# Designing a minibinder for emfourin

The binder covered a surface of emfourin, a protealysin inhibitor from Microbacterium, made up of strands, neighbouring loops and helical residues. Several arginines lay there alongside nonpolar side chains. All structures and binding outcomes below came from computer models of the complex, with none measured.

Target sequence: MSTWMDHTQPDEISVVVTRTGGIAGIRRAWRAVPGPEQASEFAALVERCPWDDPPRADEAGADRFMWVIAANLPGSARQAELPESGATGAWRSLIDAVRAWASEHRELTGRKGDASSSD

Starting binder, 77 residues: NKLITKRELYYILLRAVKKLGYDIKKFRREFRKFKKRNKKIKYFDEMDMAEVLYDYAKDNMRVLKRLFKLALKYFNQ

Co-folded model of the target and the binder:
């Protein structure tokens, strides 16, 4: 831990993936802030994604999920919006990695959809 | 935030599918696909329940709403 946590090194990567939509108004975000041992893996996952040509939304209505993916790397920041149907290939690999990391480190952000009818 | 394991997620959803008399074999097929997509993820919540149920119910909004409402009840027990 301390040997790789050099406070004088600002070379950090963070990736946030946010899923929204559906009838229940569900919104959930996952955040990964990997340490040095995983930073290269996450950087490669980010670089594999076609940020300049993300998949187009299909014609589906409001009952589908949308993803917003935001990646911050040294010297770059990228954001893309894509439909659930386009979360394949490199995008799926990145989303899955961020969700796995966030789940293991309890870095879940965003509101749970509370569909309780306790009005 | 409550988090559950993959096994707990499976049984919560299966319980709802069984209770409402829906197609168990179809559910198991969709859950298997969900497992493959999420093999590195250890903990799940109600968003993951929604993901599986969307795949299961597809465009059938009535089935989706009924399953999600019941599954959420089980999730909060």

Each variant was built on the working design, meaning the best one up to that point, and compared with it.

## Arg37Tyr and Met61Ile

The binder's Arg37, in helix 2, grazed the target's Asp96, while Met61, in helix 4, lay against Asp63. Arg37Tyr with Met61Ile weakened predicted binding and was dropped. No reliable pose emerged, and neither replacement could be blamed individually.

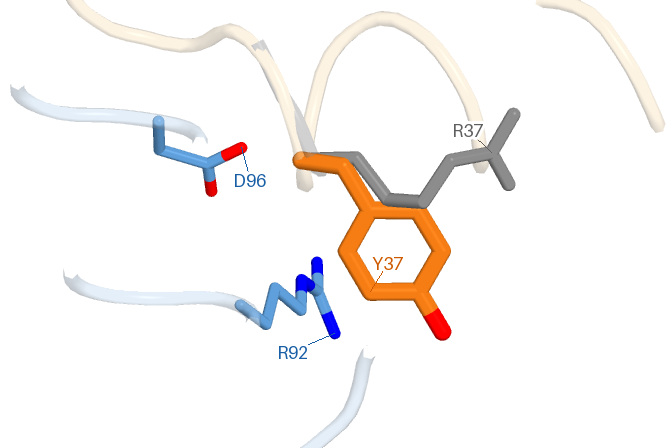
Arg37Tyr overlaid on the earlier pose near target Arg92 and Asp96, with the old side chain gray, the new one orange and target residues blue. Only one of the repeated predictions is pictured each time, with dashes for its possible hydrogen bonds; the text goes by what most predictions agree on, which may be fewer bonds.

## Glu51Gln and Tyr54Arg

In binder helix 3, Glu51 formed salt bridges with the target's Arg19 and Arg99 but sat near the like-charged Glu84. Tyr54 contacted Gly22, Asp63 and Phe65 and hydrogen-bonded to the Ile23 backbone. Set against the working design, this variant's predicted binding was inferior, and it was discarded. Its placement was uncertain. Together the replacements made the binder more positive, which may have suited this arginine-rich surface poorly.

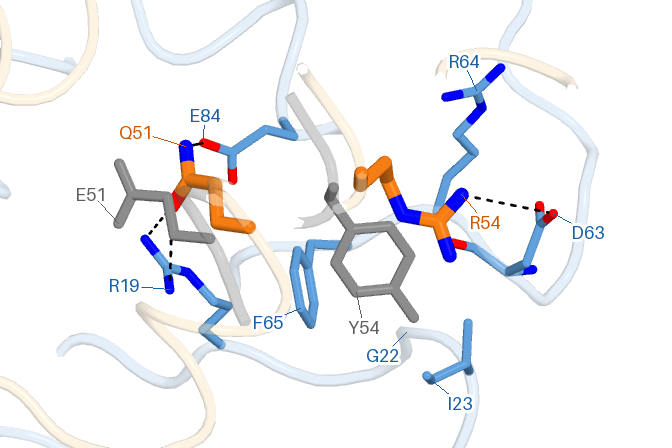
Glu51Gln and Tyr54Arg near target Arg19, Ile23, Asp63, Phe65 and Glu84.

## Tyr43Asp and Met47Gln

The binder's loop residue Tyr43 only brushed the target's Ser103. Met47, in helix 3, rested on Arg19, Ile26, Arg27, Arg28, Trp30 and Phe65. The takeaway for this pair was that predicted binding improved, and both were kept.

Asp43 formed salt bridges with Arg28 and Arg106. Gln47 contacted Arg19, Ala24, Ile26 and Phe65 and hydrogen-bonded to the Ala24 backbone. Elsewhere, binder Asp48 and Asp55 paired with Arg19 and Arg64, while Lys42 lost its bridge to Glu104. Better charge matching and the new hydrogen bond could each have helped.

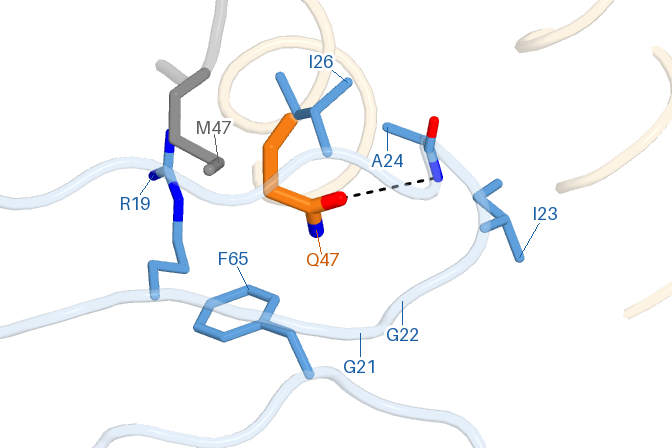
Met47Gln near target Arg19, Ala24, Ile26 and Phe65.

## Ile41Met

Ile41, in the binder loop before helix 3, leaned on the target's helical Arg99 and Ala100. Ile41Met made predicted binding stronger and joined the working design. Methionine lay against Arg99 and Ser103, and the backbone of binder Lys40 gained a hydrogen bond to Ser103, although two salt bridges elsewhere were lost. The longer, unbranched side chain may have seated the loop better.

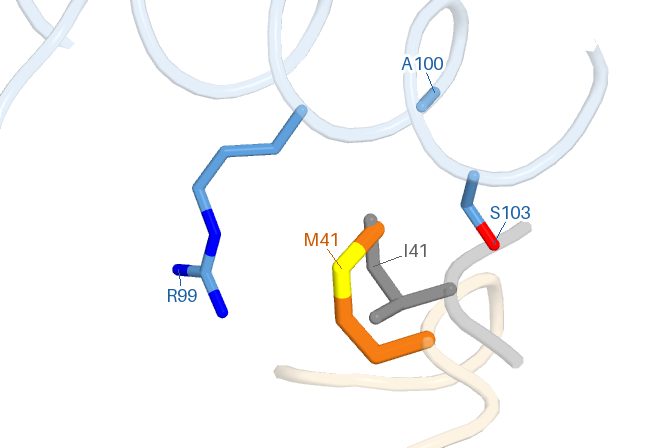
Ile41Met near target Arg99, Ala100 and Ser103.

## Tyr54Asp

The binder's Tyr54 now rested on the target's Ile23 and Arg64. Tyr54Asp greatly weakened predicted binding and was rejected. The model could not place the variant reliably. Aspartate, like arginine earlier, probably could not replace the ring's broad contact with these loops.

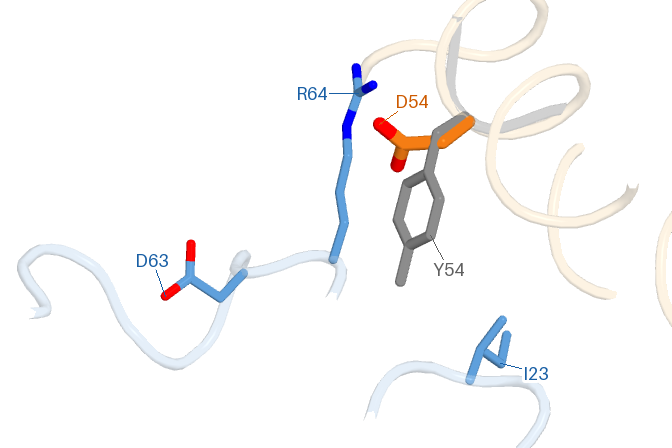
Tyr54Asp overlaid on the earlier pose near target Ile23, Asp63 and Arg64.

## Asp45Pro

Asp45, in the binder loop, paired with the target's Arg19 and touched Ile26. Compared with the working design, the proline variant's predicted binding was far inferior, so aspartate stayed. No dependable pose was found. Proline removed the negative charge and may also have constrained the loop unfavorably.

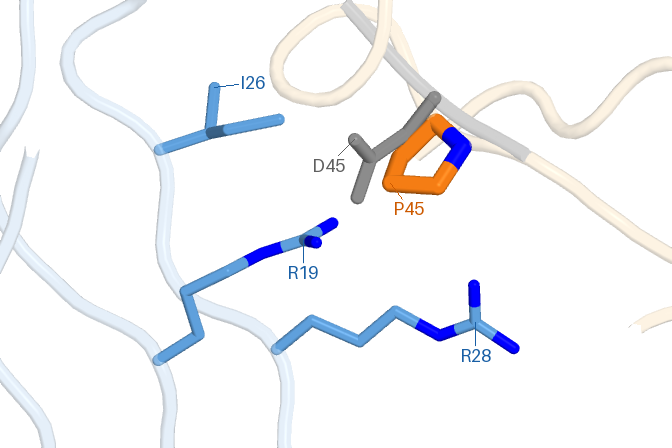
Asp45Pro overlaid on the earlier pose near target Arg19, Ile26 and Arg28.

## Met41Gln

The binder's Met41 lay against the target's Arg99 and Ser103. With Met41Gln, predicted binding deteriorated sharply, and methionine was retained. The pose was uncertain. Glutamine is similar in length but polar, so this position seemed to need a nonpolar side chain, which both isoleucine and methionine supplied.

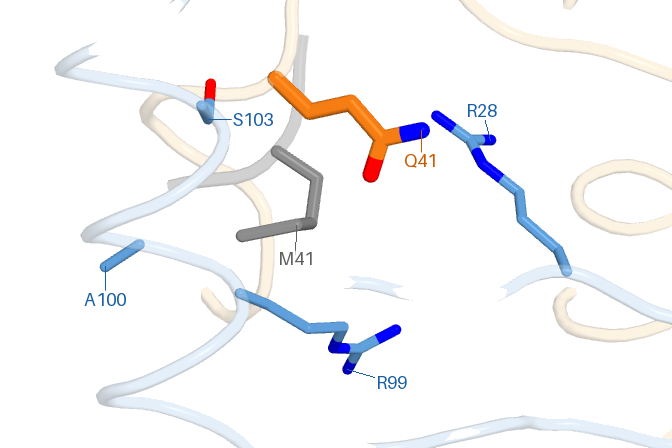
Met41Gln near target Arg28, Arg99, Ala100 and Ser103.

## Glu51Trp

By this stage, binder Glu51 bridged to the target's Arg64 and touched Phe65. Glu51Trp made modelled binding stronger and was carried forward. Tryptophan packed against Phe65, Trp67 and Glu84, while binder Gln47 and Tyr54 gained hydrogen bonds to the backbones of Gly21 and Ile23. Covering the aromatic patch with a large ring apparently outweighed the lost salt bridge.

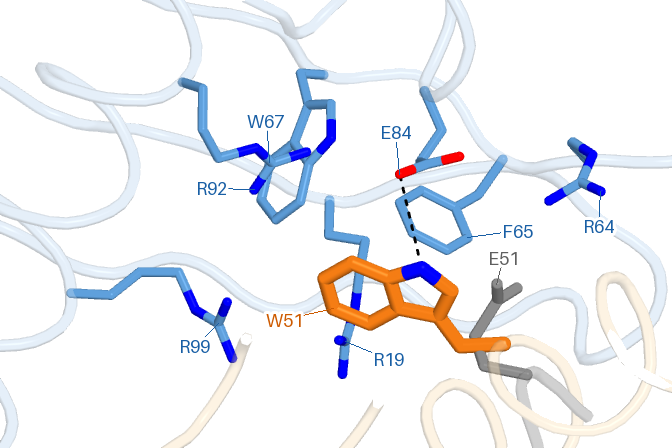
Glu51Trp near target Arg64, Phe65, Trp67 and Glu84.

## Lys42Glu

The binder's loop residue Lys42 made only glancing contact with the target's Ser103. Lys42Glu left predicted binding about as it was and was not adopted. Glutamate made no lasting contact, suggesting that charge mattered little at this edge of the interface.

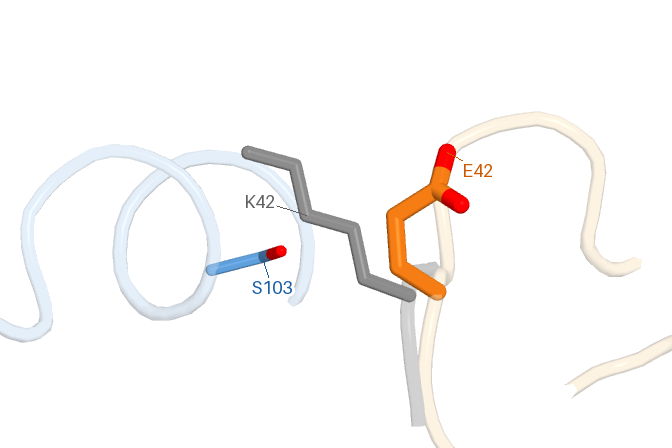
Lys42Glu near target Ser103.

## Asp55Tyr

Asp55, in binder helix 3, formed a salt bridge with the target's Arg64. Beside the working design, the tyrosine variant's computed binding was far poorer, and it was set aside.

Tyr55 packed against Glu84 and hydrogen-bonded to it. Some other contacts appeared, but binder Lys40, Met41 and Asp45 lost theirs with Ser103, Ala100 and Ile26, respectively. The gains seemingly could not repay the missing bridge and the disturbed loop.

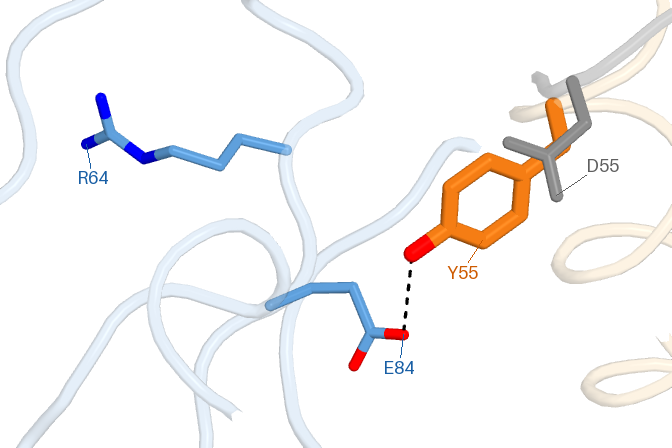
Asp55Tyr near target Arg64 and Glu84.

## Phe68Asn

Phe68, in binder helix 4, covered the target's Ile23 and Ala24. The upshot of Phe68Asn was a steep fall in predicted binding, so phenylalanine remained. No trustworthy pose resulted. Small, polar asparagine was probably a poor partner for this nonpolar loop.

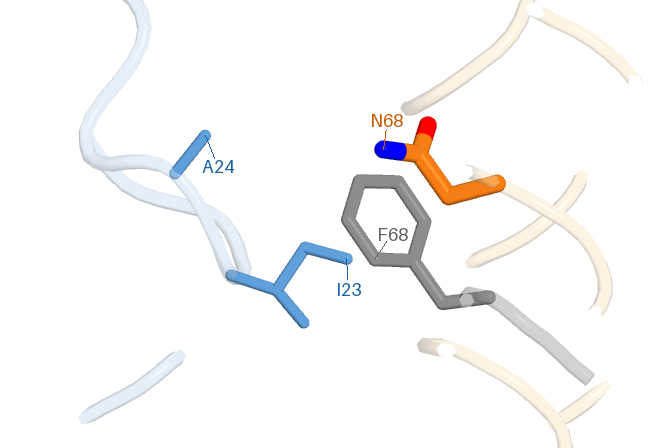
Phe68Asn near target Ile23 and Ala24.

## Lys40Glu and Phe44Ala

In the binder loop, Lys40 touched the target's Ala100 and hydrogen-bonded through its backbone to Ser103, while Phe44 skimmed Arg28. The two replacements made predicted binding much weaker and were dropped. The variant lacked a reliable pose. Glutamate may have been repelled by the target's Glu104, or the loop may have needed phenylalanine's support, but the effects were not separated.

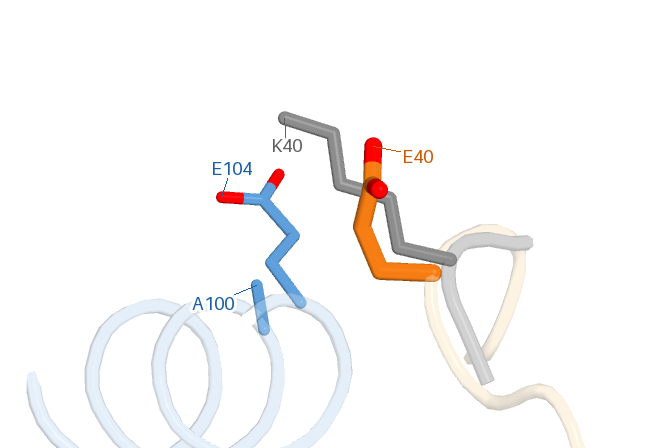
Lys40Glu overlaid on the earlier pose near target Ala100 and Glu104.

## Asp48Glu

Asp48, in binder helix 3, paired with Arg19 on a target strand. Asp48Glu markedly weakened modelled binding and was not kept. The complex could not be modelled with confidence. Since the charge was unchanged, the extra methylene may have spoiled the salt bridge's geometry.

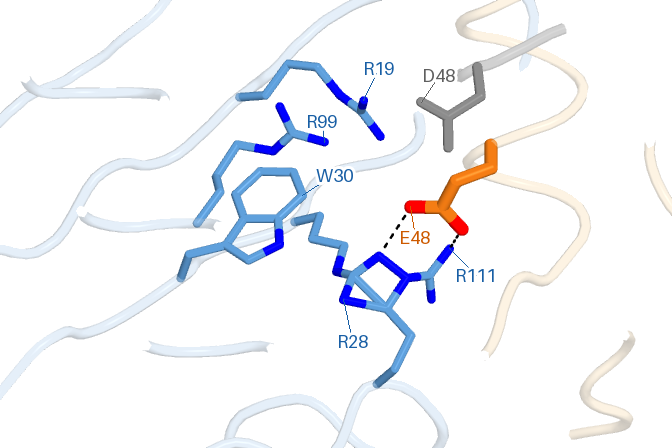
Asp48Glu near target Arg19, Arg28, Trp30 and Arg99.

## Arg37Tyr

The binder's Arg37 now bridged to the target's Glu84 but sat close to the like-charged Arg92. This variant's predicted binding was about indistinguishable from the working design's, and arginine stayed. Tyr37 packed against Arg92, perhaps giving up attraction and repulsion in similar measure. This hinted that Met61Ile had harmed the first variant, although the surrounding design had since changed.

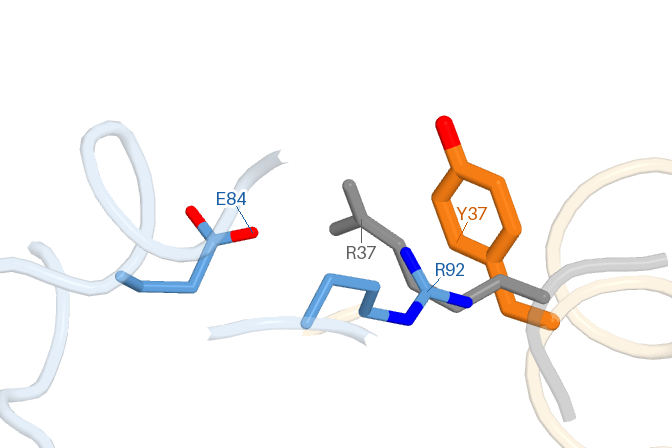
Arg37Tyr near target Glu84 and Arg92.

## Asp45Lys

The binder's Asp45 still paired with the target's Arg19 and touched Ile26. With lysine there, predicted binding deteriorated badly, and the replacement was rejected. No credible pose was obtained. Lysine, like proline, removed the carboxylate, and it probably added repulsion from nearby arginines.

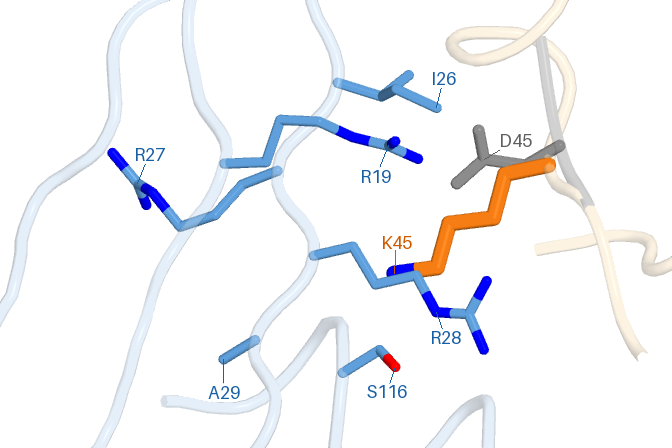
Asp45Lys overlaid on the earlier pose near target Arg19, Ile26, Arg27 and Arg28.

## Glu46Asp

Glu46, in binder helix 3, rested against the target's Ile26. Glu46Asp made expected binding far weaker, so glutamate was retained. The pose was unreliable. Aspartate may have been too short to reach Ile26 or less suited to the helix, though that one contact hardly explained so large a loss.

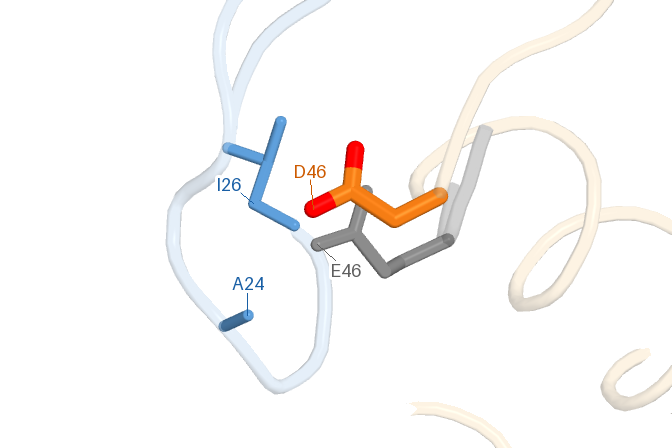
Glu46Asp near target Ala24 and Ile26.

## The final design

The best design carried Ile41Met, Tyr43Asp, Met47Gln and Glu51Trp. Its predicted binding was far better than the starting binder's, and its interface was modelled with confidence.

Final sequence: NKLITKRELYYILLRAVKKLGYDIKKFRREFRKFKKRNKKMKDFDEQDMAWVLYDYAKDNMRVLKRLFKLALKYFNQ

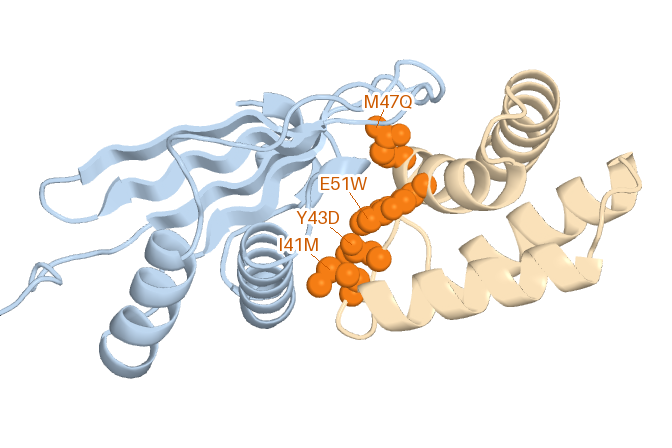
The final complex, with the target pale blue, the binder pale orange and side chains that differ from the start as orange spheres.

## What the target wanted from a binder

The predictions favored aspartates at binder positions 45 and 48, facing the target's Arg19, and at 55, facing Arg64. Asp43, paired with Arg28, and Gln47, hydrogen-bonded to the target's loop backbone, were favored as a pair.

They also favored aromatic and nonpolar packing: Trp51 on the target's Phe65 and Trp67, Tyr54 on Ile23 and Arg64, Phe68 on Ile23 and Ala24, and Met41 along the helix at Arg99, Ala100 and Ser103.

The models argued against removing the acids at 45 or 55, putting small polar residues at 54 or 68, or making position 41 polar. Even swapping aspartate and glutamate at 46 or 48 was costly. Positions 37 and 42 tolerated the single replacements tried, without predicted gain.